Scientist: Which surface does this nanobody cover on its target, a nucleoside 2-deoxyribosyltransferase-like protein from Chaetomiaceae?

The target sequence is MVTTVRKPLPTPPKAQVIPAPGRAPTTGKLSVFLAGSITASSAGPDWRLPLIESLRGHQLTLFNPLREDWNASWREDMSFGPFREQVDWEQDMQERADVLVVYFGAMTDAPISLLELGLSARSPTKKIIVVCHNLYPKLGYVEIVSRRLGLDFFKVGNEKDLLWGVQERLLKLLRARLPRRAPPGQQSQQSA

The starting nanobody is QVQLQESGGGLVQAGGSLRLSCAASEHSSSIKAVGWFRQAPGKEREFVAAISLTLGLDYYADSVKGRFTISRDNAKRTQYLQMSSLKPEDTAVYYCAASRLAAITRDTEEWHYWGQGTQVTVSS

Colleague: Mainly two helices, one bearing Pro50 and Ser54, the other Lys160, Trp164, Glu168 and Arg175. The nanobody meets them with CDR2, CDR3 and framework residue Phe47, numbered sequentially along the chain. Every structure and outcome here is a prediction, with no measured affinity behind it.

Scientist: The first variant combines L55Y in CDR2 with A102V and R106M in CDR3. Leu55 touches the target's Pro50, Ala102 its Ser54, and Arg106 lies against its Trp164 while forming a salt bridge and backbone hydrogen bond with its Glu168. What happens?

Colleague: It ranks far worse, with no reliable placement on the target. Methionine cannot keep the salt bridge, but either of the other, bulkier replacements could also be responsible.

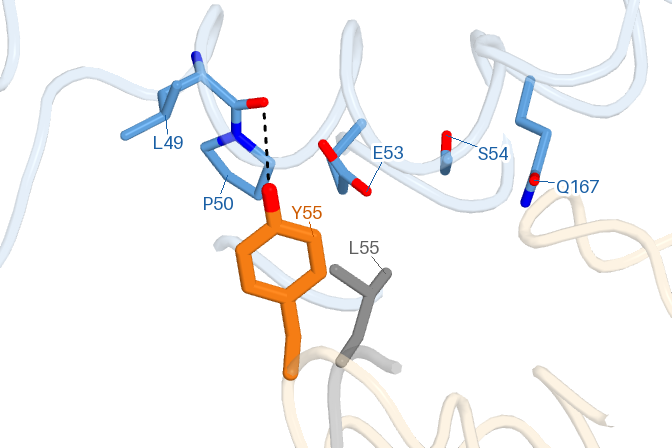
L55Y near the target's Pro50, Glu53 and Ser54, with the old side chain gray, the new one orange and target residues blue. Only one of the repeated predictions is pictured each time, with dashes for its possible hydrogen bonds; the text counts only contacts that most of the models share.

Scientist: What about D58Y and Y59R in CDR2, with H112K in CDR3? Asp58 makes a salt bridge and backbone hydrogen bond with the target's Lys160, Tyr59 rests on its Lys160 and Trp164, and His112 has no consistent contact.

Colleague: Predicted affinity is much lower, and the binding geometry is uncertain. Trading an acid and an aromatic ring for tyrosine and a positive charge probably suits Lys160 poorly.

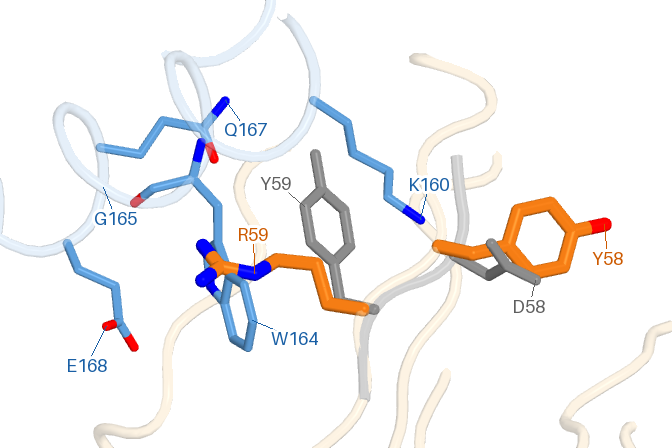
D58Y and Y59R, overlaid on the parent's pose, near the target's Lys160, Trp164 and Glu168.

Scientist: And L57W with R106N? Leu57, in CDR2, leans on the target's Lys160, while Arg106 holds its Trp164 and Glu168.

Colleague: This is expected to be a much weaker binder, without a trustworthy pose. Tryptophan may be too large, or short, neutral asparagine may fail to replace arginine.

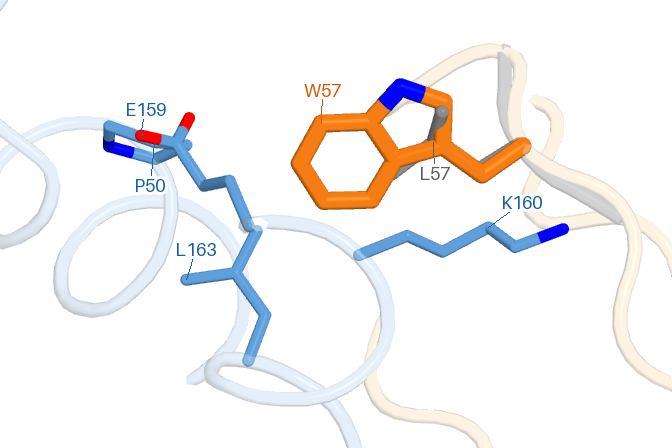
L57W, overlaid on the parent's pose, near the target's Glu159, Lys160 and Leu163.

Scientist: Take T105S alone. Thr105, in CDR3, only grazes the target's Trp164, Glu168 and Leu171.

Colleague: The ranking is about the same, so the parent sequence stays. Serine brushes Leu171 and Arg175. In a shifted pose, the binder's Glu110 gains a salt bridge to the target's Arg181 while Arg106 loses its backbone hydrogen bond to Glu168, changes that may offset each other.

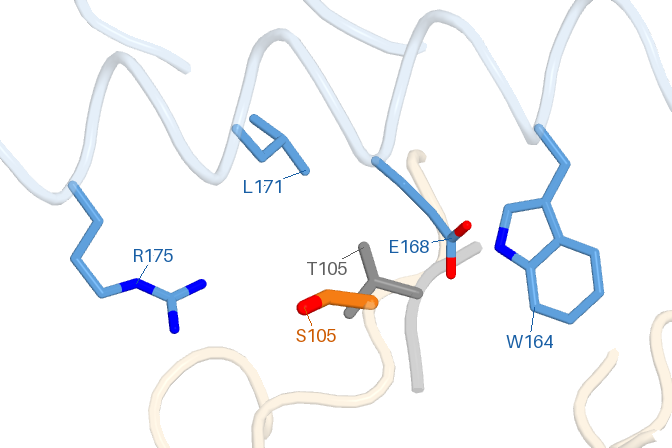
T105S beside the target's Trp164, Glu168, Leu171 and Arg175.

Scientist: How does L101G fare? Leu101, in CDR3, sits against the target's Pro12, Gly57 and His58.

Colleague: It ranks better and becomes the parent sequence. Glycine scarcely reaches His58, but the pose moves: the binder's Leu55 now meets the target's Ser54, and Ile104 gains a backbone hydrogen bond to the target's Gln167. A smaller, more flexible residue may let the loop settle more favorably.

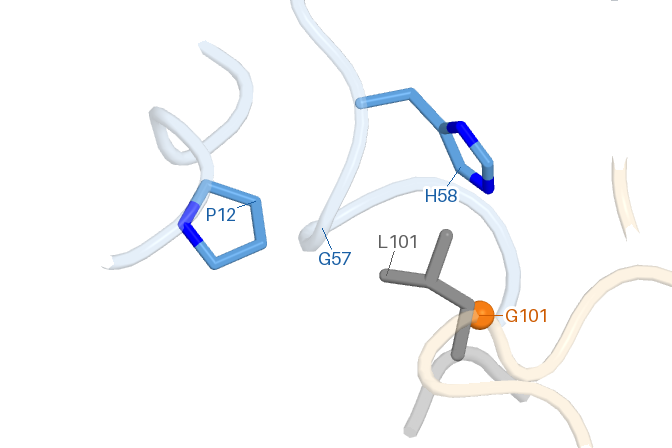
L101G beside the target's Pro12, Gly57 and His58.

Scientist: Next come S52N in CDR2 and R100L in CDR3. Ser52 has no regular contact, and Arg100 just brushes the target's Pro12.

Colleague: The pair is predicted to improve binding, and both carry forward. Asn52 hydrogen-bonds to the target's Ser54, which Leu55 no longer touches, and Leu100 has no stable partner. Asparagine's longer polar reach is a plausible reason, though neither mutation is tested alone.

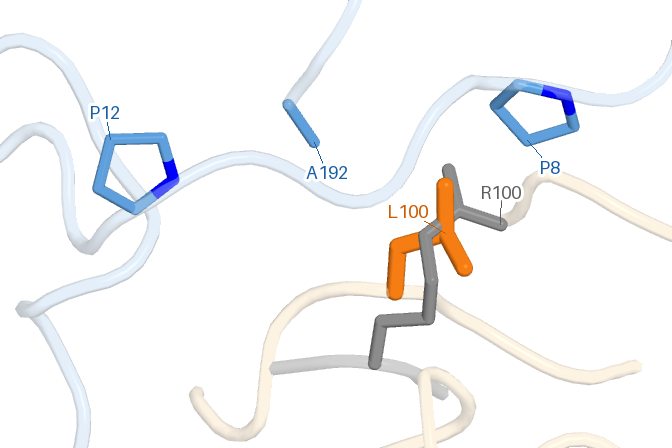
R100L near the target's Pro8 and Pro12.

Scientist: Suppose we make L55F, plus D107A and E109G in CDR3. Leu55 touches the target's Pro50, and Asp107 grazes its Glu168 and Arg175. Glu109 now lies along its Arg180 in a salt bridge and has a backbone hydrogen bond to its Arg181.

Colleague: That ranks far lower. The pose shifts, Phe55 touches Pro50 and Glu53, Ala107 only skims Glu168, and Gly109 loses its contacts. Removing two acids beside an arginine-rich patch is probably costly, although phenylalanine may contribute.

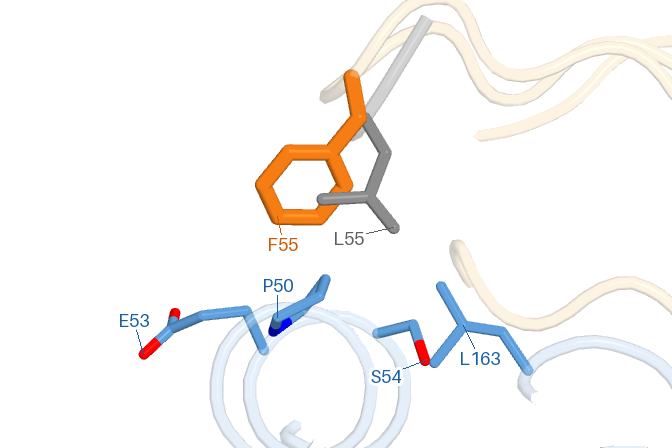
L55F near the target's Pro50, Glu53, Ser54 and Leu163.

Scientist: What about Y59N by itself, replacing the ring that rests on the target's Lys160 and Trp164?

Colleague: Predicted affinity falls sharply, and no dependable pose emerges. A small polar amide presumably cannot cover the tryptophan and the lysine's hydrocarbon stem as tyrosine does.

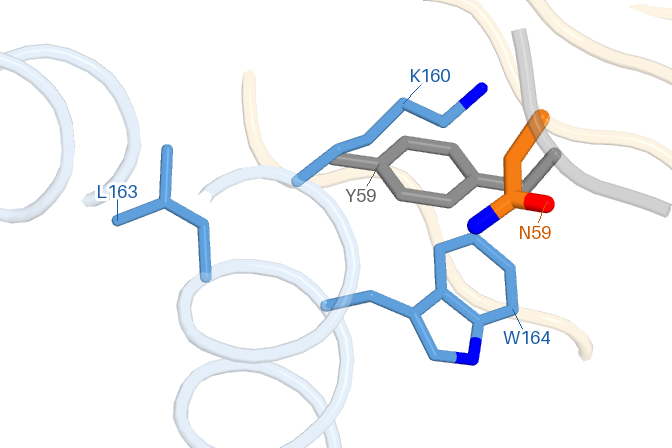
Y59N beside the target's Lys160, Leu163 and Trp164.

Scientist: Consider D58E, Y59R and E109Y. Asp58 pairs with the target's Lys160, Tyr59 covers its Lys160 and Trp164, and Glu109 engages its Arg180 and Arg181.

Colleague: The variant ranks worse. Arg59 touches Trp164 and forms a salt bridge with Glu168, while Tyr109 lies against Arg175 and Arg181, keeping the backbone hydrogen bond. But Glu58 only grazes Lys160 and Trp164, and the shifted pose costs the binder's Phe47 and Asn52 their contacts. The gains apparently don't repay the loosened grip around Lys160.

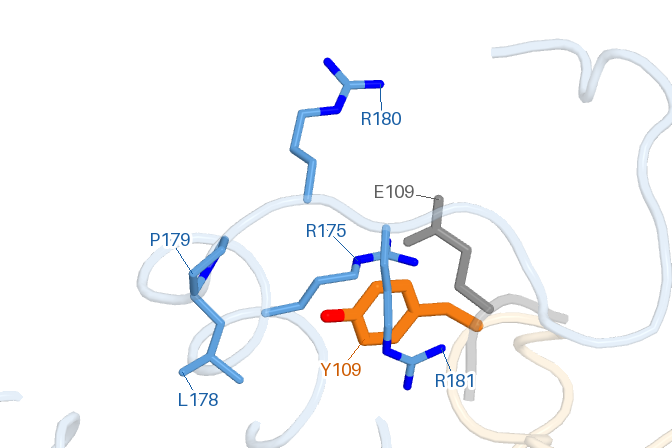
E109Y near the target's Arg175, Arg180 and Arg181.

Scientist: And S29D, T105S and H112D? Ser29, in CDR1, has no steady partner. In this parent sequence, Thr105 contacts the target's Glu168 and Leu171, and His112 hydrogen-bonds to its Arg181.

Colleague: This one is expected to be a stronger binder, so all three are kept. Asp112 forms a salt bridge with Arg181, and a shifted pose brings the binder's Glu110 against Leu171. Asp29 still has no partner, and Ser105 touches the helix only lightly. The charge pair is the likeliest explanation, but no variant isolates it.

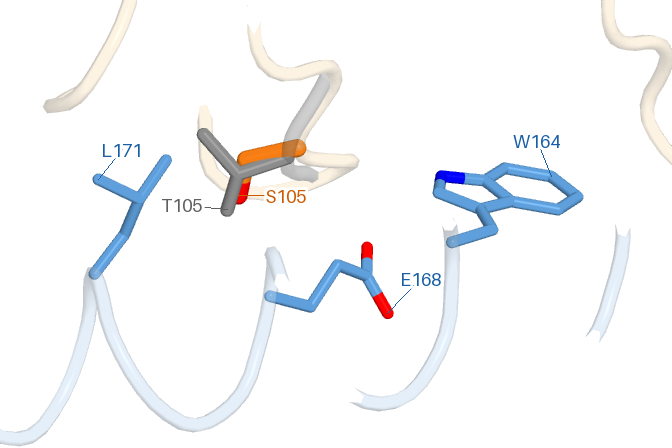
T105S beside the target's Trp164, Glu168 and Leu171.

Scientist: Now L57R, D112Q and Y113M. Leu57 leans on the target's Lys160, Asp112 pairs with its Arg181, and Tyr113, in CDR3, rests on its Leu9.

Colleague: They are predicted to impair binding greatly. The pose changes and Arg57 finds a salt bridge to the target's Glu159, but Gln112 hardly reaches Arg181 and Met113 leaves Leu9. The new charge pair seemingly cannot offset the lost one and the lost hydrophobic contacts.

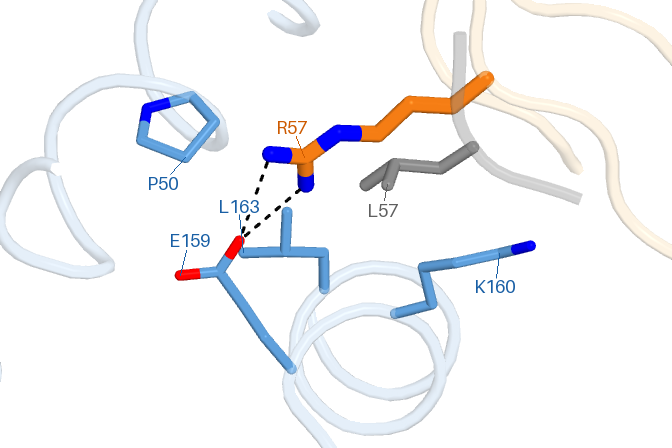
L57R near the target's Glu159, Lys160 and Leu163.

Scientist: Does S30E matter? Ser30, in CDR1, lightly touches the target's Leu9.

Colleague: Predicted affinity is essentially unchanged, and the parent sequence stands. Glutamate makes fuller contact with Leu9, but a leucine offers its charge nothing, which may explain the lack of gain.

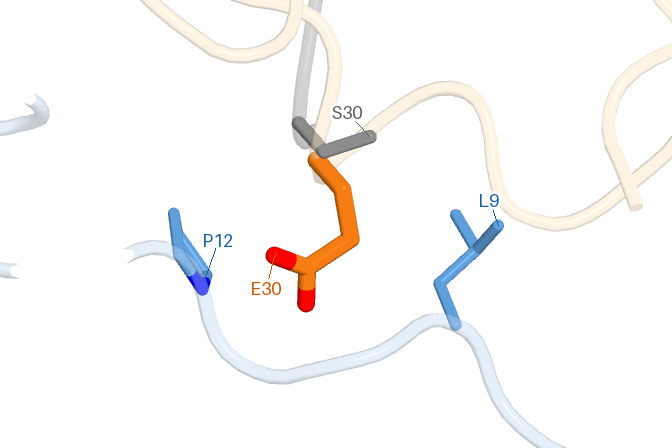
S30E near the target's Leu9 and Pro12.

Scientist: What of S30L, Y59V and L100R? Ser30 grazes the target's Leu9, Tyr59 spans its Lys160 and Trp164, and Leu100 now touches its Pro10.

Colleague: The combination ranks much worse. In the altered pose, Leu30 still only grazes Leu9, Val59 keeps Trp164 but loses Lys160, and Arg100 has no steady contact. Valine is probably too short to span both, though restoring arginine may also hurt.

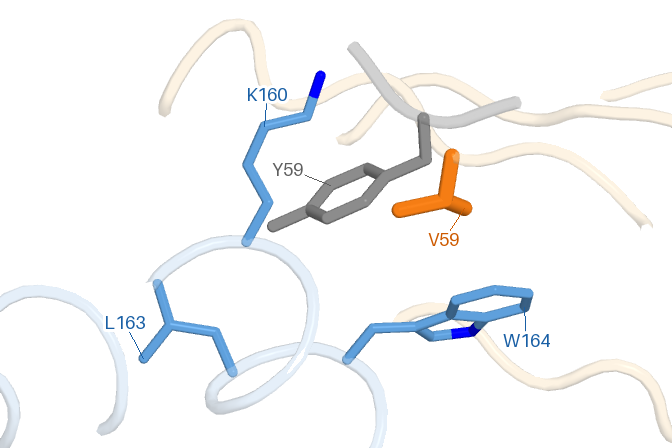
Y59V beside the target's Lys160, Leu163 and Trp164.

Scientist: And Y59G alone, removing the side chain that meets the target's Lys160 and Trp164?

Colleague: It is expected to be a far weaker binder. Glycine scarcely contacts Trp164, and the binder's Asn52 hydrogen bond and Ala103 packing with the target's Ser54 both disappear, despite new contacts elsewhere. Tyrosine seems to help seat the wider interface.

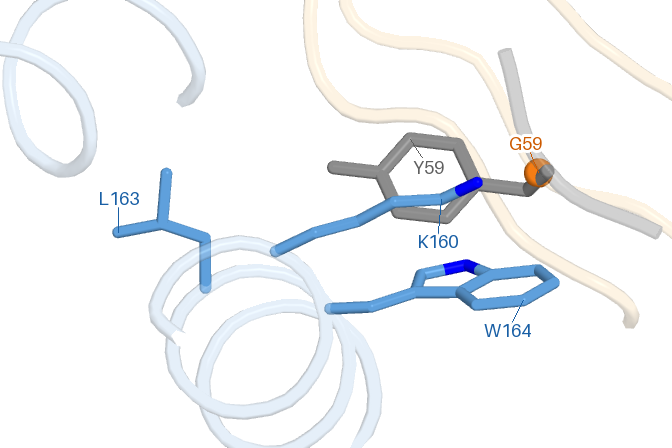
Y59G beside the target's Lys160, Leu163 and Trp164.

Scientist: How about L55V with I104V? Leu55 touches the target's Pro50. Ile104, in CDR3, lies against its Trp164 and makes backbone hydrogen bonds with that residue and Gln167.

Colleague: Predicted affinity is far lower. Val55 meets Glu53 instead of Pro50, Val104 retains isoleucine's contacts, and the binder's Ala103 trades packing against Ser54 for His58. Shorter side chains may fill the interface less well, but the contacts don't fully explain so large a drop.

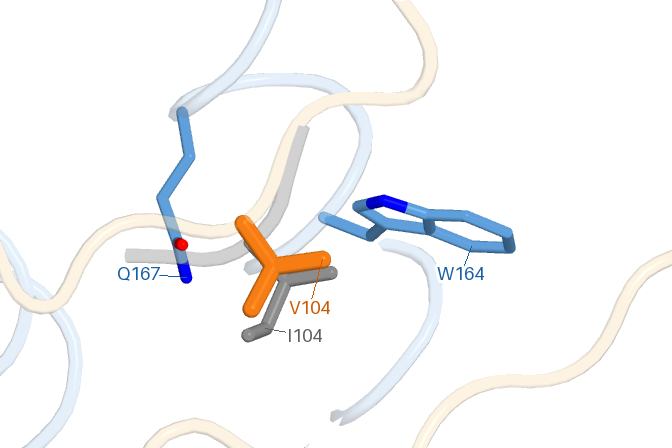
I104V beside the target's Trp164 and Gln167.

Scientist: Which design is best overall?

Colleague: The one carrying S29D, S52N, R100L, L101G, T105S and H112D. It ranks far better than the start, with a confidently predicted interface.

Its sequence is QVQLQESGGGLVQAGGSLRLSCAASEHSDSIKAVGWFRQAPGKEREFVAAINLTLGLDYYADSVKGRFTISRDNAKRTQYLQMSSLKPEDTAVYYCAASLGAAISRDTEEWDYWGQGTQVTVSS

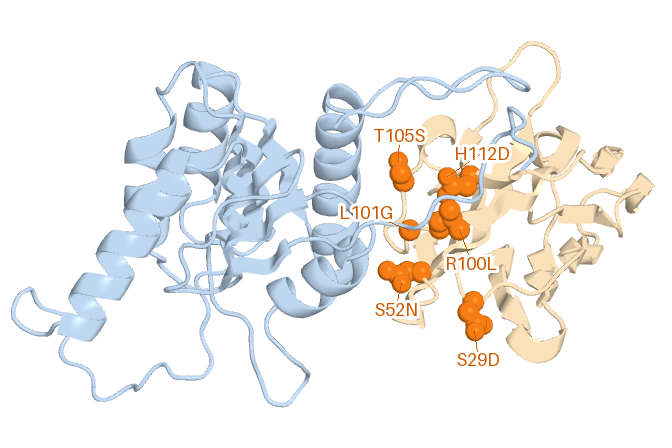
The final complex, with the target pale blue, the binder pale orange and side chains that differ from the start as orange spheres.

Scientist: So what does this target want from a binder?

Colleague: The predictions favor covering its Trp164 with the binder's Phe47, Tyr59, Ile104 and Arg106, and flanking its Lys160 with Leu57, Asp58 and Tyr59. Charges should be complementary: the binder's Arg106 to Glu168, Glu110 to Arg175 and Asp112 to Arg181. On the other helix, the favored design has Leu55 against the target's Pro50, with Asn52 and the Ala103 backbone hydrogen-bonding to its Ser54. Glycine is preferred to leucine at binder position 101, while Leu100 and Tyr113 cover the target's Pro10 and Leu9.

The clearest thing to avoid is replacing Tyr59. The predictions also disfavor variants that resize Leu55, replace Leu57 or Arg106, or strip acids from CDR3, although those mutations appear only in combinations.